# Shaping a minibinder against a halobacterial enolase

The target is an enolase from Halobacteria, and the sequence used here may cover just one domain of the protein. The binder is a 70-residue miniprotein with three helices.

Target sequence: MDDHKPGGDREDAIHSEFPELYEELNSLPVTVEAVSFDGRRIETEHRTFERTIIRVRGQGVTGFGEDVTRSREAHERLREEGLALPTGDWTIGTFSDALDADSNILTQTAPRDAPEYLRWAIESAVLDLALKQSGRSLASVLDSTYEPMAFVVSLQLGDSQHIRPVNRFLDADSDIEFKIDVPDTPSDELLSALSDTGAVRILDLKAQYGSDVGAPTDPDLYRQLFETFPDALIEDPAVTDTTRPVLDEYADRVSWDAPITGVESIRNLPWEPTALNIKPCRSGTLESLCRILEYGLQHDLELYGGGMFELDAGRAHSQALASLFYPNGPNDLAPPAYHTYQADKSYPSSPLEPPAQPTGIGWYSR

Starting binder: MIKIFDLLEKGDDIIENHPEDEDKGLDLYDQANMIYYNFGVKFDDPEDAERLEEYKKRLIEYLKEWDKQQ

Co-folded model of the target and the binder:
């Protein structure tokens, strides 16, 4: 076993080995002429679930981003009031600086549950635009290739806490793998059955969102999960005086999702991480995302993609990033076909193949 | 438009009137559950919220009995 601490010179090594990811992108020229918006909706009889596609145009092409703000009212205000984006000729870096200099651009659609979501939608749209204006893909600019992207299907078993939905997906495709939200009081029979499938890669405790969300803060449950699923990651545990001893014993299989918003948030974790869920929209800026990626790659962390339930362009962008940087991770980026189960439905298989002729960020063909 | 109660009612009809197709009925319940959790459906009407809770209770009891028969 290698007892050399990973990341002994982490701060310096990040800058020395991967200083160029953002710097390879921040000088890309972009011409911004107009912005427009399009809603993406799932309508149910009692609620409309909403996202907004941000379309930034220039020089005859369009870059796309997706705002995953949860508030429907925030989406309505965005589409009604618009955004006064900086127009003209920029680089990716100077455009991002201009957004910082004019705080009114992002705050005029307040209140928002996470203002970084709109920031990422704008920055990814402008990156997508810059790449398309140069006739390139993100992979091409980075001198890299998109690889087929492995994914997991994320499931909440609901109050029944029954394995049946897992088995029905496996009946459709025995190679499907899962991210399972841990129920409140899972039976030993349920956990044994889930483990016996061999298909569970992530157990999500969701205990970094607040006291009324996620699985119970129970050290006996935590130990049971680590021991029953020896090959799975345990995502977002609550760290308390009673759970810490279990978490310390299994630290190399703890992954972090909700706390990860930038490199400083990684450094503020209770211990040096080994696995991170990368959600671009939580980083806000392209620079922050790049610094997270540089950190994770430099420190040889287990990275995998996640999202905030993007319906369209945002999912494709997250898939493109996973294809470039962590294609074999347990990416929680399944195609939208997996959002609802239907008997006799054919589902796209893991891994997802890259588009044949990618432009822009690369996985969104519009 | 996705109508969660239409899925649940169709599932009930299959379970009650077409027991040879029980897997299809259960699939409709599973579909409704996934829509509820994935899209954050909220029932502000107390009658609808109560109706959903009664569905959940019936499903839980049905699946427990189904497990015993497997």
């Amino acid at each position: 076993m290698d007892d050399h601490k990973p990341g002994g010179d982490r701060e310096d090594a990040i800058h020395s080995e991967f200083p160029e990811l953002y710097e390879e992108l921040n000088s890309l020229p972009v011409t911004v002429e107009a912005v427009s918006f399009d809603g993406r909706r799932i309508e149910t009889e009692h609620r409309t679930f909403e996202r907004t596609i941000i379309r930034v145009r220039g020089q005859g092409v369009t870059g796309f981003g997706e705002d995953v703000t949860r508030s429907r009212e925030a989406h309505e205000r965005l589409r009604e009031e618009g955004l006064a984006l900086p127009t003209g000729d920029w680089t990716i870096g100077t455009f991002s600086d201009a957004l910082d200099a004019d705080s009114n651009i992002l705050t005029q659609t307040a209140p928002r549950d996470a203002p970084e979501y709109l920031r990422w939608a704008i920055e990814s749209a402008v990156l997508d635009l810059a790449l398309k204006q140069s006739g390139r893909s993100l992979a091409s600019v980075l001198d890299s290739t998109y690889e087929p992207m492995a994914f997991v299907v994320s499931l909440q078993l609901g109050d029944s806490q029954h394995i049946r939905p897992v088995n029905r997906f496996l009946d459709a495709d025995s190679d499907i793998e899962f991210k399972i939200d841990v129920p409140d009081t899972p039976s030993d029979e349920l956990l044994s059955a889930l483990s016996d499938t061999g298909a569970v890669r992530i157990l999500d405790l969701k205990a970094q969102y607040g006291s009324d969300v996620g699985a119970p803060t129970d050290p006996d449950l935590y130990r049971q999960l680590f021991e029953t699923f020896p090959d799975a990651l345990i995502e977002d545990p609550a760290v308390t005086d009673t759970t810490r001893p279990v978490l310390d014993e299994y630290a190399d299989r703890v992954s972090w999702d909700a706390p990860i918003t930038g490199v400083e948030s990684i450094r503020n974790l209770p211990w040096e991480p080994t696995a991170l869920n990368i959600k671009p929209c939580r980083s806000g800026t392209l620079e922050s995302l790049c610094r997270i990626l540089e950190y994770g790659l430099q420190h040889d962390l287990e990275l995998y993609g996640g999202g905030m339930f993007e319906l369209d362009a945002g999912r494709a962008h997250s898939q493109a990033l996973a294809s470039l940087f962590y294609p074999n991770g347990p990416n929680d980026l399944a195609p939208p076909a997996y959002h609802t189960y239907q008997a006799d439905k054919s589902y796209p298989s893991s891994p997802l193949e890259p588009p044949a002729q990618p432009t822009g960020i690369g996985w969104y063909s519009r | 438009m996705i109508k969660i109660f239409d899925l649940l009612e169709k599932g009930d009809d299959i379970i009650e009137n077409h027991p040879e197709d029980e897997d299809k009925g259960l699939d409709l319940y599973d579909q409704a559950n996934m829509i509820y959790y994935n899209f954050g459906v909220k029932f502000d009407d107390p009658e609808d919220a109560e109706r959903l809770e009664e569905y959940k209770k019936r499903l839980i009891e049905y699946l427990k009995e189904w497990d015993k028969q497997q």

The site combines several pieces of the target. One is a stretch of strand and loop from I42 to F49. Another runs from L155 through a polar loop into a helix carrying R164, P165, R168 and F169. F309 and the segment from Y338 to A343 complete the surface. The binder's N-terminus follows the first stretch, its second helix crosses the middle of the site, and its third helix lies along the target's D159, S160 and H162.

All the structures and outcomes here come from computation, so they are plausible predictions that no experiment has checked. Each trial makes one or more swaps in the template, meaning the best design so far, and is ranked against it.

## The second helix and its neighbor

The first trial is Q31->K, in the binder's second helix, where the glutamine rests against the target's Y341. The variant ranks far lower, and the model cannot place it on the target with confidence. Lysine replaces a neutral amide with a longer, positive side chain, which may fit poorly beside that ring. Without a reliable pose, this remains an inference.

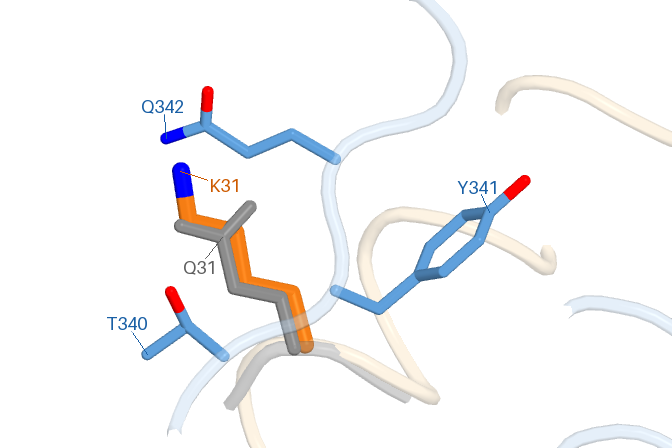
The binder's Q31->K swap near target T340, Y341 and Q342, with the old side chain in gray, the new one in orange and target residues in blue. In every panel, a dashed line is a polar contact in that particular model; the text goes by what most predictions agree on, which may be fewer bonds.

Next comes D27->E/L63->M. The binder's D27 forms salt bridges with the target's R164 and R168 and touches Y341 and A343, while L63, on the third helix, leans on the target's H162. This pair also ranks far lower, with no dependable pose. Glutamate keeps the charge but holds it farther from the backbone, and methionine is more flexible than leucine. Either could disturb the fit, and the trial cannot separate them.

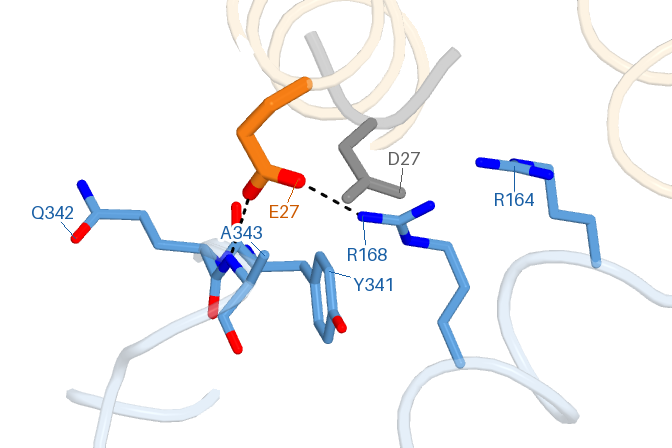
The binder's D27->E swap, with target R164, R168, Y341, Q342 and A343.

## The N-terminal loop

K3->S shortens a binder side chain that lies against the target's E45. The design ranks far higher and becomes the template.

The serine makes a hydrogen bond to E45, whereas the lysine showed no salt bridge despite its complementary charge. Elsewhere, the binder's V41 gains contact with the target's H46, and the binder's I2 loses touch with the target's T44. A small hydroxyl group may help this loop settle, but these modest changes do not clearly explain so large a gain.

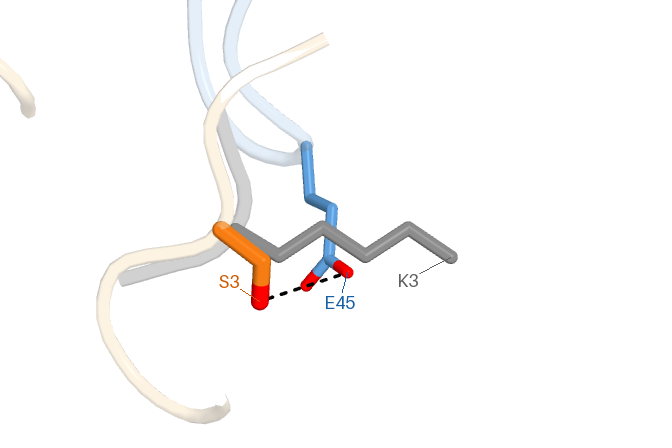
The binder's K3->S swap beside target E45.

## Along the second helix

At the far end of the second helix, the binder's F39 nestles against the target's I42, F49 and T340. With F39->Y, the ranking is about the same, so the template keeps phenylalanine. The tyrosine holds those contacts and also reaches the target's F309. The shared aromatic ring probably does the work, with the hydroxyl tolerated but adding little.

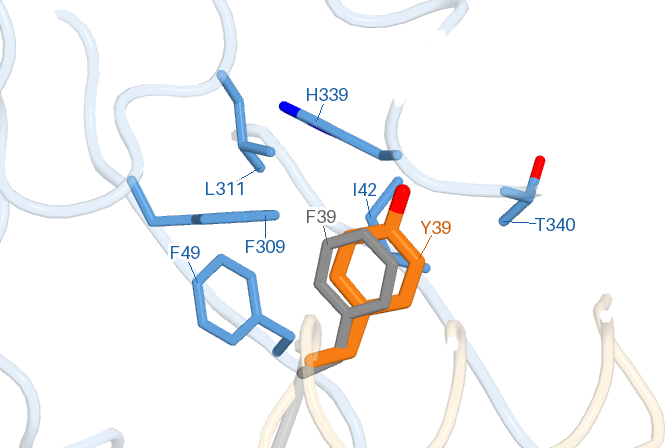
The binder's F39->Y swap among target I42, F49, F309, L311, H339 and T340.

Q31->V returns to the binder glutamine that lies on the target's Y341. The design ranks far lower, and no convincing complex emerges. Valine is short, branches close to the backbone and is less comfortable in a helix. Since both lysine and valine fare badly, the position seems to want glutamine's particular combination of reach and neutral polarity.

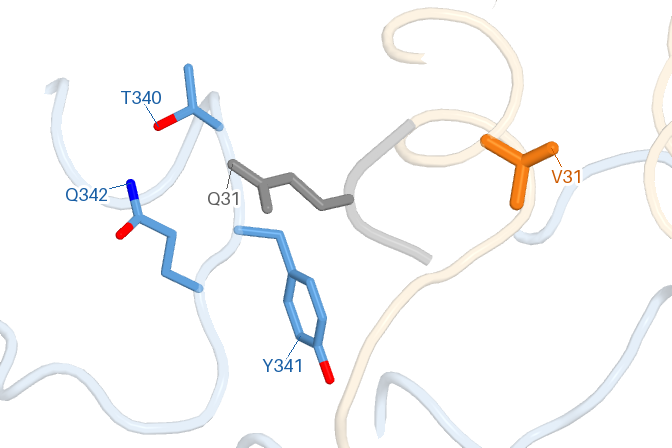
The binder's Q31->V swap, laid onto the template's pose near target T340, Y341 and Q342.

The next trial is D30->F. In the template, this binder aspartate forms a salt bridge with the target's R164 and touches P165 and Y341. The swap ranks higher and is carried forward.

Phenylalanine gives up the salt bridge, keeps P165 and Y341, and extends to the target's L155 and F169. The binder's W66 also comes into contact with the target's R164. These neighbors of position 30 make a largely hydrophobic patch, and covering it with a ring is probably worth more than the lost ion pair. A charged residue can have a good partner and still be a poor match for the rest of its surroundings.

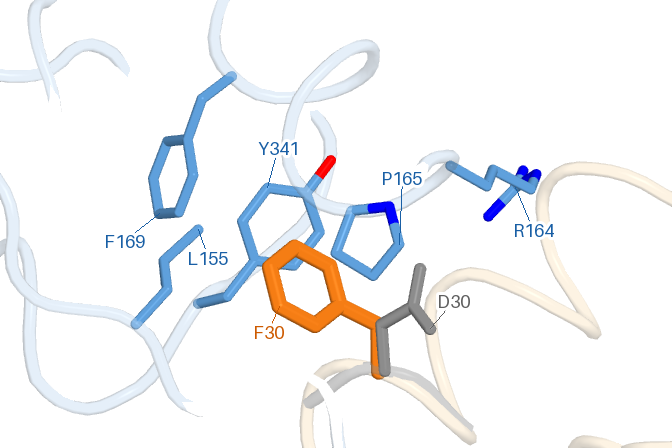
The binder's D30->F swap, with target L155, R164, P165, F169 and Y341.

F30->R/F39->M replaces both of these binder rings. F30 covers the target's L155, P165, F169 and Y341, and F39 now meets I42, F49, F309 and T340. The result ranks far lower and lacks a trustworthy pose. Arginine would bring positive charge to a hydrophobic patch close to the target's own arginines, while methionine would offer a flexible chain where a flat ring had been. Both are plausible costs, but their shares are unknown.

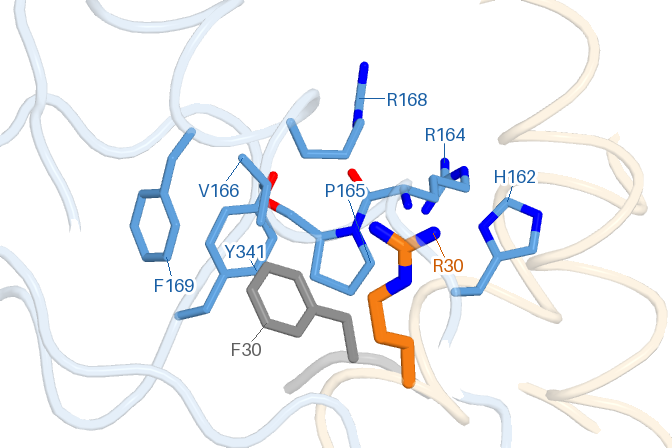
The binder's F30->R swap, laid onto the template's pose among target H162, R164, P165, V166, R168, F169 and Y341.

## The third helix and the flanks of the site

On the binder's third helix, E53 sits near the target's D159, another negative residue. Reversing its charge with E53->K leaves the ranking essentially unchanged, and the swap is not kept. The lysine finds no lasting partner on the target, though the binder's F30 picks up the target's R168 and its M34 picks up T340. The original repulsion was probably mild, as it often is between side chains free to move in water.

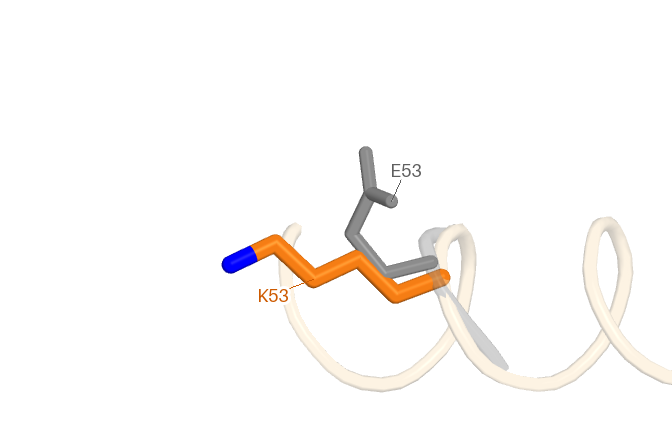
The binder's E53->K swap, with no target residue close enough to be drawn.

S3->K/W66->Y changes both ends of the binder. S3 hydrogen-bonds to the target's E45, and W66 lies against the target's H162 and R164. The variant ranks level with the template, which stays in place.

The restored lysine touches E45 without the hydrogen bond, and the tyrosine only grazes R164. Contact with the target's T340 shifts from the binder's I35 and F39 to its M34. The tie is surprising given the earlier gain from serine. Either the tyrosine offsets a loss, or position 3 matters less in this template.

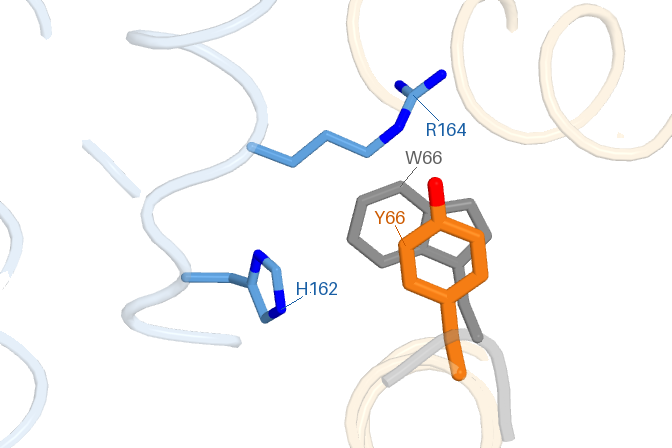
The binder's W66->Y swap near target H162 and R164.

## The target's arginines and the loop before them

D27->N alters the binder aspartate that pairs with the target's R164 and R168 and touches Y341 and A343. It ranks far lower, with the binder's placement left uncertain. Asparagine is almost the same size and shape as aspartate but has no charge. That makes this a fairly clean test, and it suggests that the salt bridges anchor the second helix.

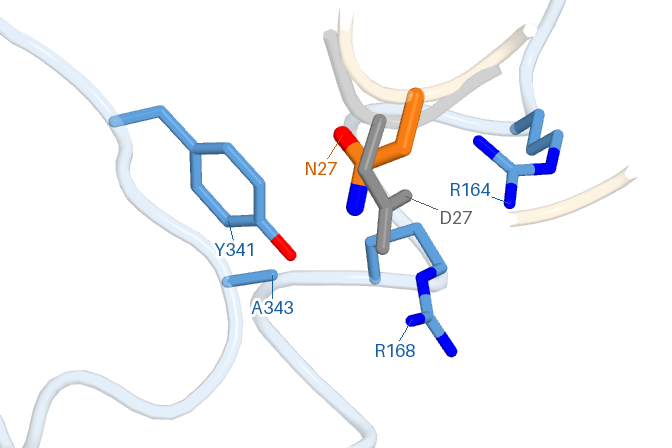
The binder's D27->N swap, laid onto the template's pose near target R164, R168, Y341 and A343.

W66->Y is now tried alone, replacing the binder tryptophan that touches the target's H162 and R164. The ranking holds steady, and tryptophan stays. The smaller ring keeps contact with R164 but not H162, so the extra bulk appears dispensable. Because tyrosine brings no gain by itself, it is unlikely to have masked a large loss in the earlier pair. Serine's advantage at position 3 therefore seems to depend on the rest of the binder.

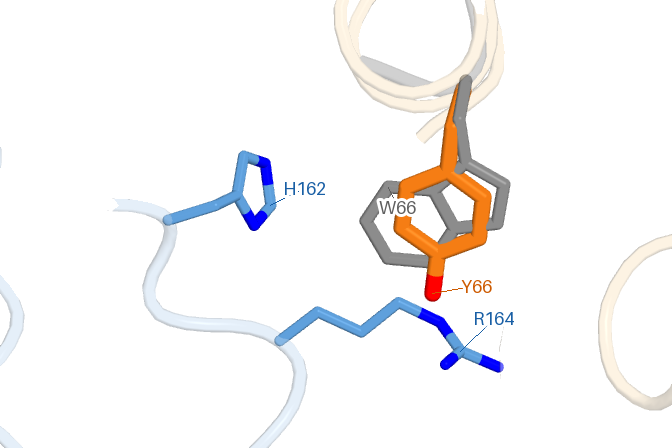
The binder's W66->Y swap, made alone, beside target H162 and R164.

Another trial combines I4->V/L59->Y. The binder's I4, in the first helix, hydrogen-bonds through its backbone to the target's E45, and L59, in the third, only brushes the target's S160. This design ranks higher and takes over as the template.

Valine preserves the backbone bond, and tyrosine makes fuller contact with S160. The second helix adjusts too: F30 gains the target's R168, Q31 gains Q342 and M34 gains T340. Meanwhile, the binder's D27 loses A343, and its I35 and F39 lose T340. The larger ring may fill spare room beside the target's loop, but neither swap is tested alone, so the credit belongs to the pair.

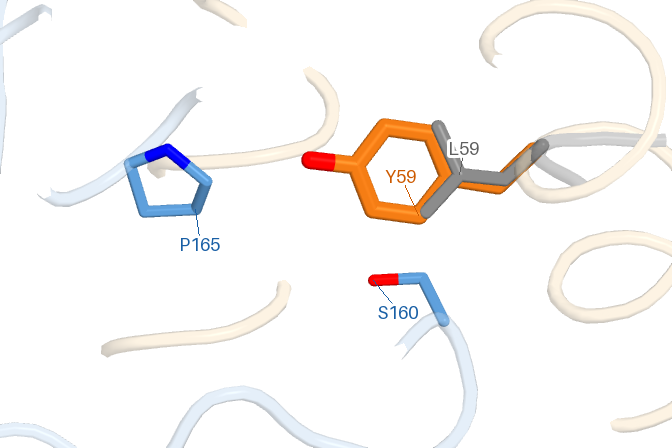
The binder's L59->Y swap, with target S160 and P165.

D27->Y puts a ring in place of the binder aspartate, which still bridges to the target's R164 and R168 and touches Y341. The ranking drops far lower, and the model finds no pose it can be sure of. Tyrosine removes the charge and adds considerable bulk. Although an aromatic ring suits position 30, roughly a helical turn away, this spot appears to need a compact acid.

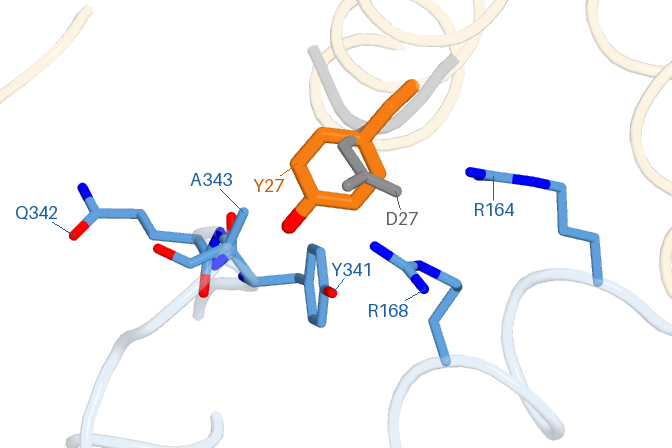
The binder's D27->Y swap, laid onto the template's pose near target R164, R168, Y341, Q342 and A343.

## The contact with target E45

S3->N replaces the binder serine that touches the target's E45 and hydrogen-bonds to it. The two designs rank about equally, so serine remains. Asparagine stays against E45 without forming the bond, further evidence that this bond is not essential in the later designs.

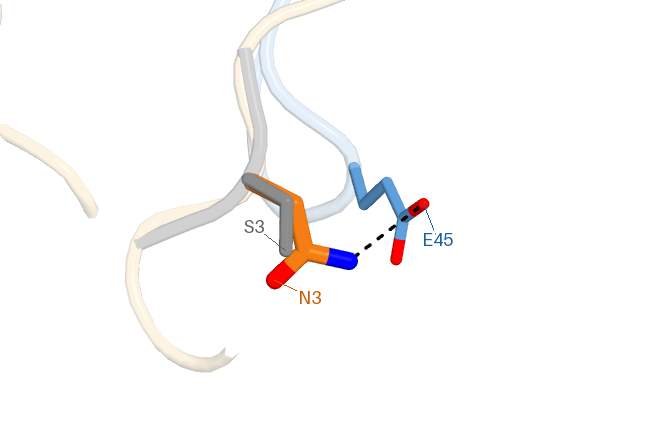
The binder's S3->N swap beside target E45.

## The whole interface

The best design overall carries K3->S/I4->V/D30->F/L59->Y. It ranks far higher than the starting binder, and its interface is predicted with confidence.

Final binder: MISVFDLLEKGDDIIENHPEDEDKGLDLYFQANMIYYNFGVKFDDPEDAERLEEYKKRYIEYLKEWDKQQ

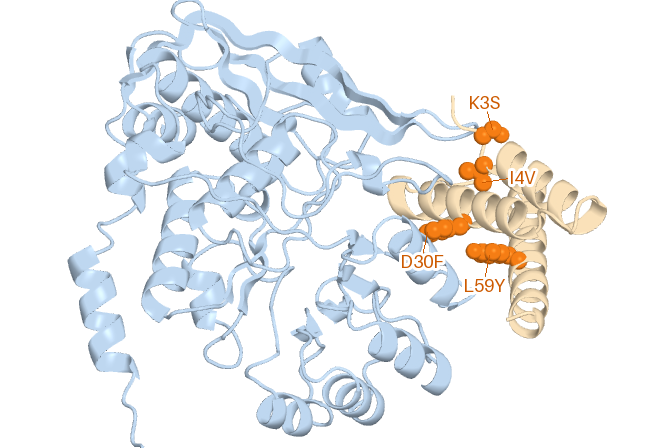
The final complex, with the target in pale blue, the binder in pale orange and the side chains that differ from the start as orange spheres.

The predictions favor a binder built around its second helix. Position 27 wants aspartate, facing the target's R164 and R168. Position 30 prefers phenylalanine over the patch formed by the target's L155, P165, F169 and Y341, and position 31 wants glutamine beside Y341. At position 39, either phenylalanine or tyrosine suits the target's I42 and F49. The binder's D23, M34, Y37 and N38 also make contacts along this helix, but their importance is untested.

The flanks look more forgiving. The N-terminus holds the target's E43 and E45 largely through backbone hydrogen bonds. Serine is a sensible choice at binder position 3, though later designs tolerate lysine or asparagine. Valine at 4 and tyrosine at 59 are favored together, position 66 accepts tryptophan or tyrosine, and reversing the charge at 53 makes little difference.

The predictions argue against neutral or bulky replacements for the binder's D27, and against lysine or valine at 31. Glutamate at 27 with methionine at 63, and arginine at 30 with methionine at 39, are also best avoided, though the evidence there applies only to the pairs.